User: What surface of the target, a VRR-NUC domain-containing protein, does this nanobody cover?

Target: MAAEKNFENRVKAYLKSKGVWYIKYWGGARFTKSGIPDLLACVNGKFVAIELKAPNGKPSELQLYTIEQIKKAGGKAFVLYPKDFNKFKEWMEHEM

Starting nanobody: QVQLQESGGGLVQAGGSLRLSCAASGSISPLNPFGWYRQAPGKEREFVAGISHVDYTDYADSVKGRFTISRDNAKNTVYLQMNSLKPEDTAVYYCAVLRPSVSLTIDYSESNVDYWGQGTQVTVSS

Structure prediction before any mutation:
Amino acid sequence: MAAEKNFENRVKAYLKSKGVWYIKYWGGARFTKSGIPDLLACVNGKFVAIELKAPNGKPSELQLYTIEQIKKAGGKAFVLYPKDFNKFKEWMEHEM
Amino acid sequence: QVQLQESGGGLVQAGGSLRLSCAASGSISPLNPFGWYRQAPGKEREFVAGISHVDYTDYADSVKGRFTISRDNAKNTVYLQMNSLKPEDTAVYYCAVLRPSVSLTIDYSESNVDYWGQGTQVTVSS
Repeated sequence: MAAEKNFENRVKAYLKSKGVWYIKYWGGARFTKSGIPDLLACVNGKFVAIELKAPNGKPSELQLYTIEQIKKAGGKAFVLYPKDFNKFKEWMEHEM
Repeated sequence: QVQLQESGGGLVQAGGSLRLSCAASGSISPLNPFGWYRQAPGKEREFVAGISHVDYTDYADSVKGRFTISRDNAKNTVYLQMNSLKPEDTAVYYCAVLRPSVSLTIDYSESNVDYWGQGTQVTVSS
């Protein structure tokens, strides 16, 4: 649905406006890893991975596992819903 | 199996400060959020403050600006710094571990609590 893509565009625009280095991870190719969060960023020297979901979307088991592995490695990873966008901006201000 | 040990409660004069600690042991997930709840005599237990696995914090309106939650992941310990205490803050304070969550924000409803501490009494005198 377009709602998730619209939300992704809002998040990317915010990151760009703050000068945050990030990439969009394009999975699904033959040899790419599955379960990798949509946006991978470097925020104040920390690896931050953000899985974007439409309001009723659920992360897959592989996405949950990947988020846990990122946390264990010292990074920060989470699922972000549109309802939390303002709280995400607040969180980013503290992390930057 | 998770065990939670609160400490730091006691008697304090209004306007004073206390710092509560909660040491967690056992099988803690990297994704467990932590919360502080309190129960005053004759009242239902209520949410006070919470912290997610990425350190996003939430506070009840009644304590915003006065209380600060923090955590030390290496020690699996959560703290509640309570400043400008009022008599209405008098309660038993409980540390809690919530079920693992990958979301930035957490639903701190008690139905999402997996483990409770035994509680520590905080009494704020006039």

Expert: It covers a strand and two flanking helices. The target's F78, V79, L80, F88 and W91 form a hydrophobic center, with charged residues such as E68, K71, K76, D84 and K87 around it. Numbering is sequential along each chain, not an antibody scheme. All structures and outcomes here are computed, with no experimental confirmation.

User: The first round makes V102L in the nanobody's CDR3. What happens?

Expert: Predicted affinity is far lower. V102 packs against the target's L64, I67 and V79 and forms a backbone hydrogen bond with V79. Leucine yields no reliable pose, perhaps because it is too long for this spot.

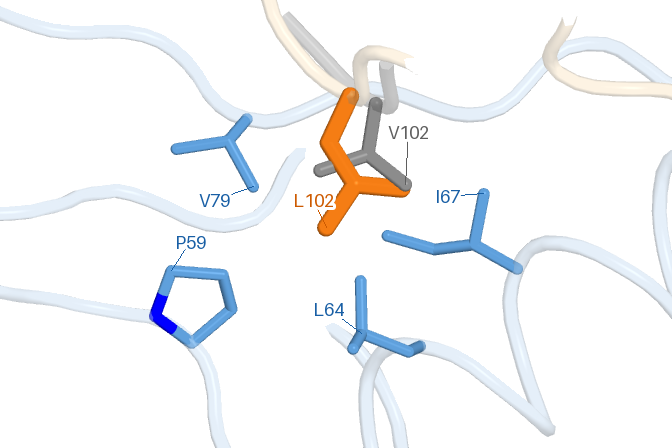
V102L near the target's L64, I67 and V79, with the old side chain gray, the new one orange and target residues blue. Throughout, dashed lines are the polar contacts of just the one model drawn; a bond that most other predictions lack is treated as absent in the text.

User: What about L31I in CDR1, with L104I and Y108F in CDR3?

Expert: Together they are predicted to impair binding. I31 loses the target's K71, while I104 loses L80, K87 and the backbone bond to V79. Position 108 makes no lasting contact either way. Isoleucine's earlier branching may fit less well, but no single substitution can be blamed.

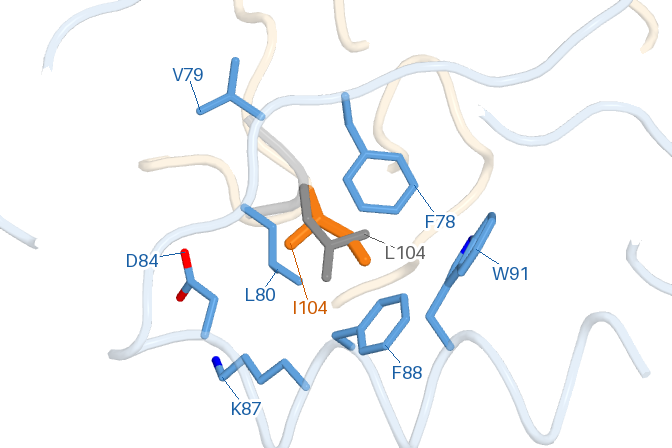
L104I beside the target's F78, V79, L80, F88 and W91.

User: And H53F with V54L in CDR2?

Expert: The pair is computed to be strongly unfavorable, with no dependable pose. H53 hydrogen-bonds to the target's K71 and A77, and V54 nestles against K76, F78 and W91. Phenylalanine lacks histidine's polar nitrogens and leucine needs more room, so either could be responsible.

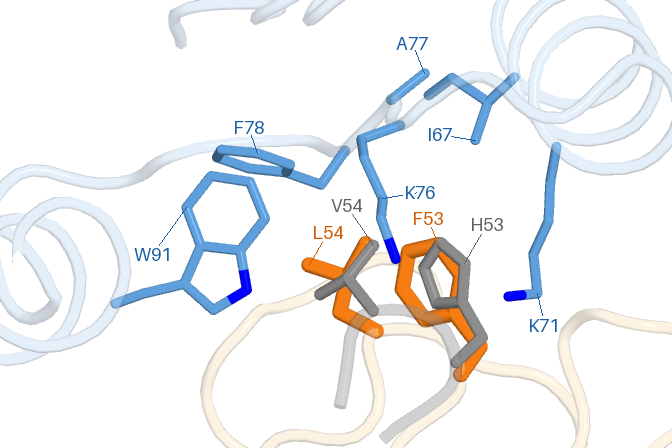
H53F and V54L near the target's K71, A77, F78 and W91.

User: How does T105R in CDR3 fare?

Expert: It is predicted to bind worse. T105 hydrogen-bonds to the target's D84 and touches K87. Arginine makes a salt bridge with D84 but leaves K87 and approaches the positive K83, where repulsion may outweigh the gain.

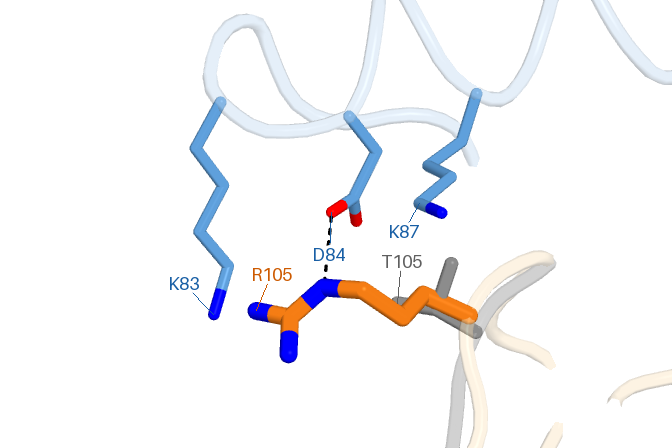
T105R among the target's K83, D84 and K87.

User: What does P30G in CDR1 do?

Expert: Predicted affinity is essentially unchanged. Proline rests on the target's E68, K71 and K72, whereas glycine only grazes K71, so that packing seems to contribute little. The starting design remains the current lead.

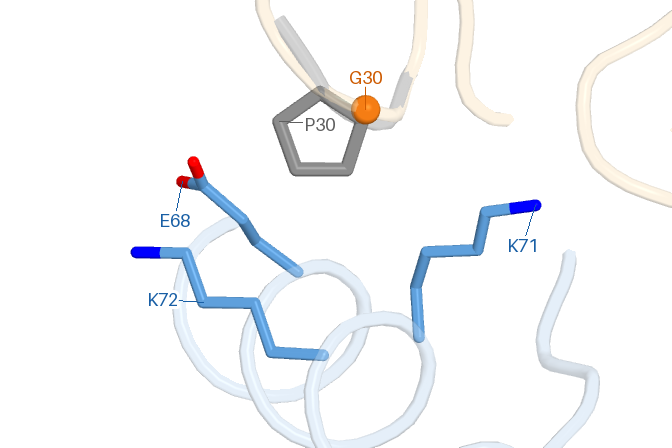
P30G beside the target's E68, K71 and K72.

User: Next, V54W with D58Q in CDR2?

Expert: Predicted affinity drops sharply, and no convincing pose emerges. The nanobody's D58 has no stable target contact, so the likelier cause is tryptophan crowding valine's place against the target's F78 and W91.

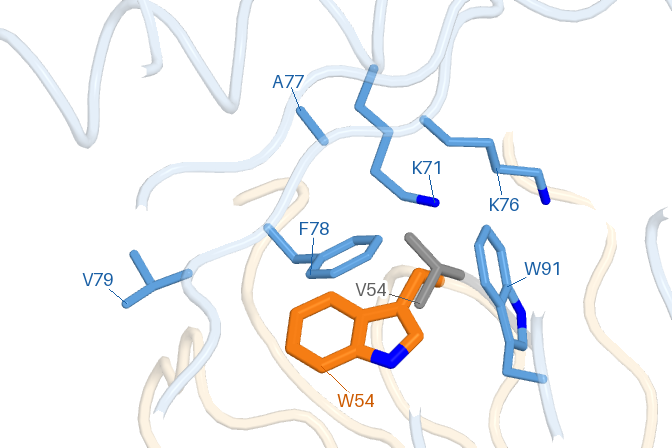
V54W near the target's K76, F78 and W91.

User: What about S103G and L104M in CDR3?

Expert: This design is predicted to bind worse. Position 103 only brushes the target before and after. M104 reaches the target's D84 but loses L80 and the backbone bond to V79, and CDR2 contacts shift. Two more flexible residues may hold the loop less firmly against the strand.

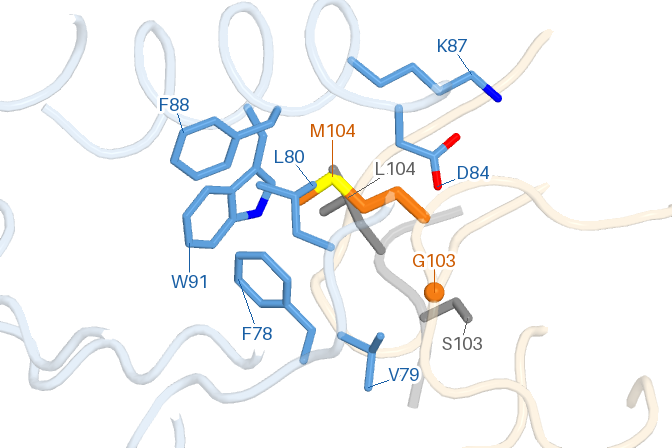
L104M and S103G by the target's F78, V79, L80 and D84.

User: And Y56L in CDR2?

Expert: It is computed to be unfavorable. Tyrosine lies against the target's K87 and W91 and hydrogen-bonds to E90, while leucine keeps only W91. The nanobody's D55 also loses its salt bridge to K76, although D58 gains one to K87. The ring's reach probably matters.

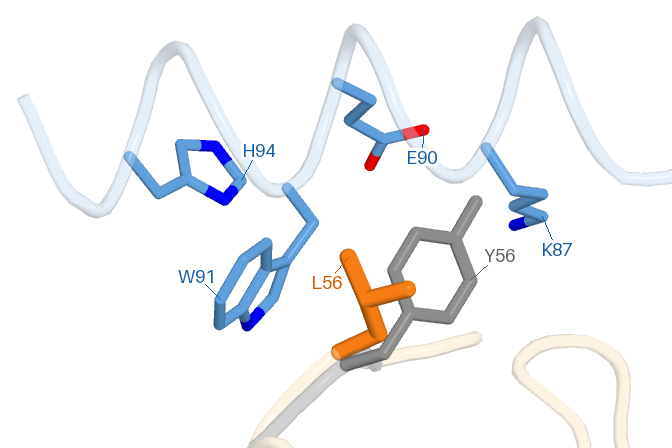
Y56L near the target's K87, E90 and W91.

User: What does P30I do?

Expert: Predicted affinity is lower. Isoleucine touches the same target residues as proline, but the neighboring L31 slips off the target's E68. Since glycine is tolerated, added bulk may be displacing the loop.

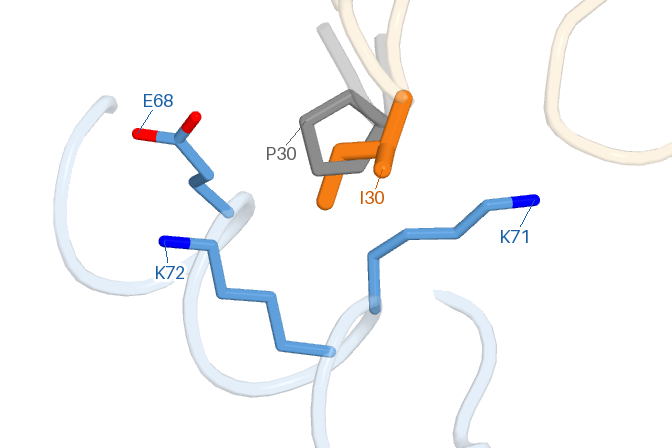
P30I against the target's E68, K71 and K72.

User: How about P30V, Y56M and L104P together?

Expert: They are predicted to impair binding severely, leaving no trustworthy pose. Methionine removes the ring at 56, and proline at 104 lacks both leucine's reach and a backbone NH for pairing with the target's V79. The three effects cannot be separated.

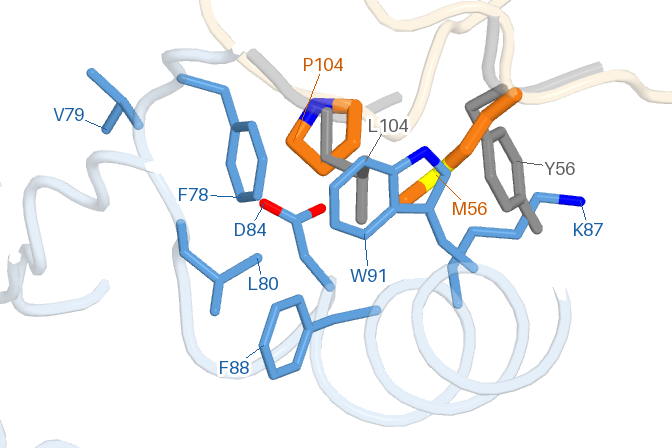
L104P and Y56M near the target's V79, K87 and W91.

User: And L31I, V54F and T105V?

Expert: This set is predicted to bind far worse, again without a settled pose. It reshapes position 31, enlarges position 54 and removes the hydroxyl that can bond to the target's D84. Any of these could contribute.

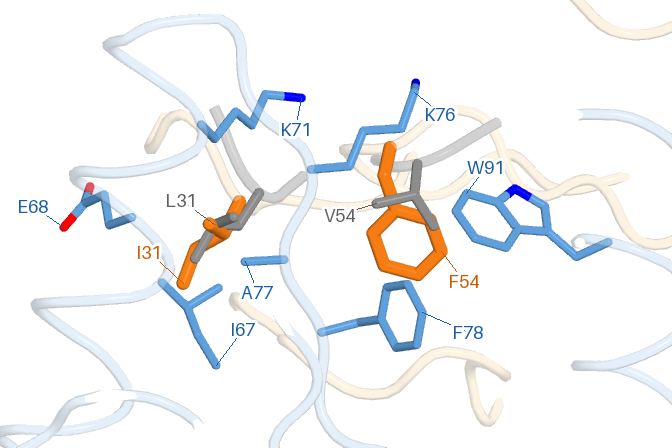
V54F and L31I near the target's E68, K71, F78 and W91.

User: What happens with S29H in CDR1?

Expert: It is predicted to improve binding. Serine makes no lasting contact, whereas histidine packs against the target's E68 and hydrogen-bonds to it, as the nanobody's P30 lets go of that residue. A longer hydrogen-bond donor seems to suit this glutamate. This becomes the current lead.

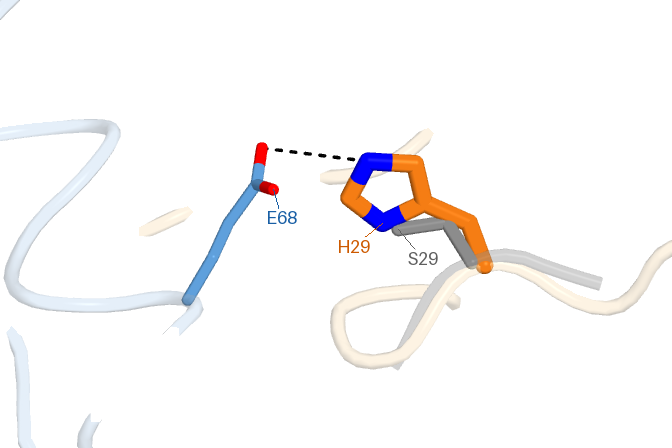
S29H beside the target's E68.

User: What do Y56W and T105L do to that lead?

Expert: Predicted affinity is much lower. W56 adds contacts with the target's E90 and H94, but L105 loses D84. The nanobody's V54 also leaves F78, and L104 leaves L80, suggesting that bulk at the rim unseats the center.

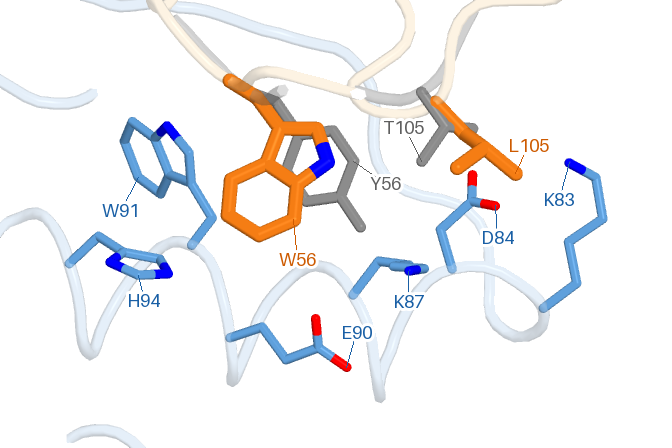
Y56W and T105L near the target's D84, K87, E90 and H94.

User: And V102P, S103D and I106V in CDR3?

Expert: The trio is computed to be favorable and joins the current lead. P102 keeps the target's L64 and the V79 backbone bond but loses I67. D103 only skims the strand, V106 makes no regular contact, and the nanobody's Y56 picks up E90. These contacts don't explain the gain, though compact proline may stiffen the loop.

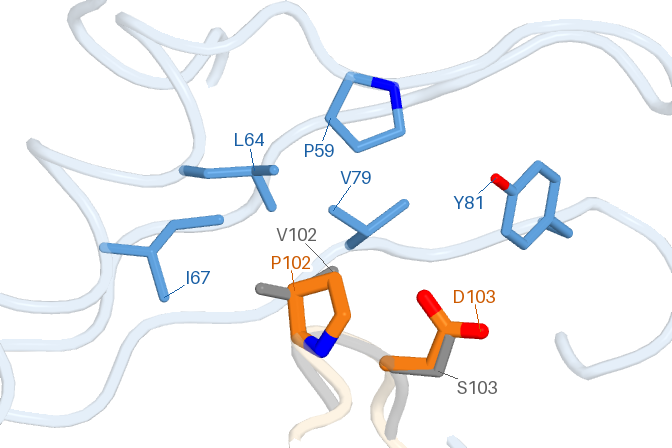
V102P and S103D near the target's L64, V79 and Y81.

User: What about V54D?

Expert: It is predicted to bind much worse. Aspartate gains a salt bridge to the target's K71 and still touches K76 and F78, but it hydrogen-bonds to W91 without packing against it. Burying a charge beside aromatic rings probably costs more than the bridge returns.

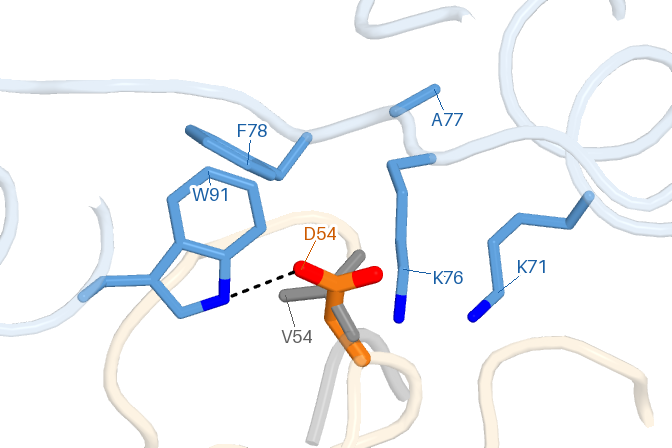
V54D among the target's K71, K76, F78 and W91.

User: And S52N with D58Q in CDR2?

Expert: Predicted affinity is higher, so both enter the current lead. Neither position holds a target contact before or after, so any effect is presumably indirect. Elsewhere, the nanobody's P102 reaches the target's I67, while Y56 loses E90.

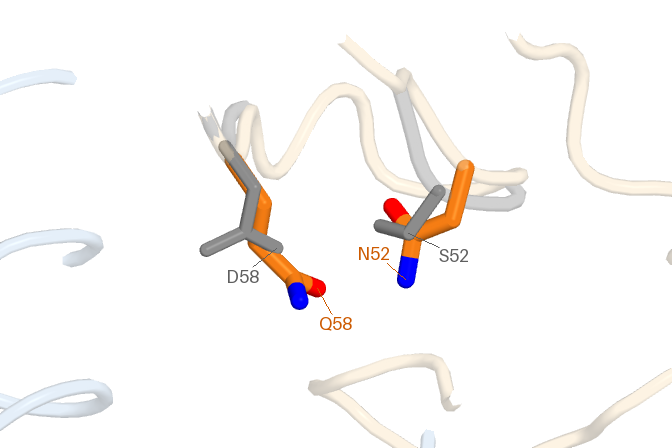
S52N and D58Q, with no target residue close enough to draw.

User: Which design is best overall?

Expert: The one carrying S29H, S52N, D58Q, V102P, S103D and I106V. It is predicted to bind far better than the start, with a confidently modelled interface.

Final nanobody: QVQLQESGGGLVQAGGSLRLSCAASGSIHPLNPFGWYRQAPGKEREFVAGINHVDYTQYADSVKGRFTISRDNAKNTVYLQMNSLKPEDTAVYYCAVLRPSPDLTVDYSESNVDYWGQGTQVTVSS

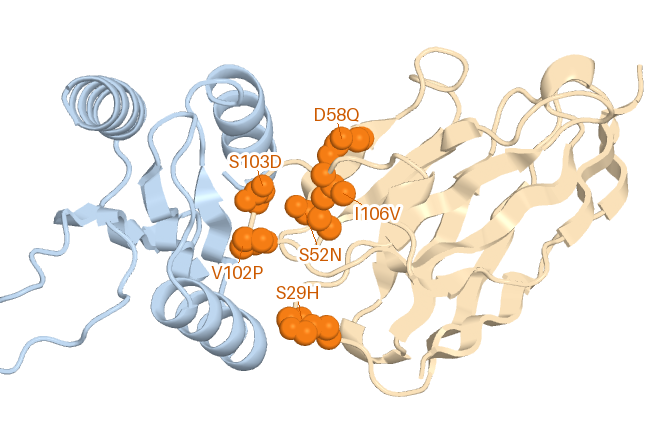
The final complex, with the target pale blue, the nanobody pale orange and side chains that differ from the start as orange spheres.

User: So what does this target want from a binder?

Expert: The predictions favor a closely fitted hydrophobic center: valine at 54 against the target's F78 and W91, leucine at 104 against F78, L80, F88 and W91, and a compact proline or valine at 102. Positions 102 and 104 both keep backbone bonds to the target's V79.

Around the center, they favor histidine at 29 for the target's E68, tyrosine at 56 along K87 and W91, and threonine at 105 for D84. The nanobody's H53 and D55 also stay, bonding to K71, A77 and K76.

They disfavor extra bulk at 30 or 102, charge at 54 and arginine at 105 near the target's K83. Enlarging 54 and replacing L104 also look costly, though both are tested only alongside other substitutions.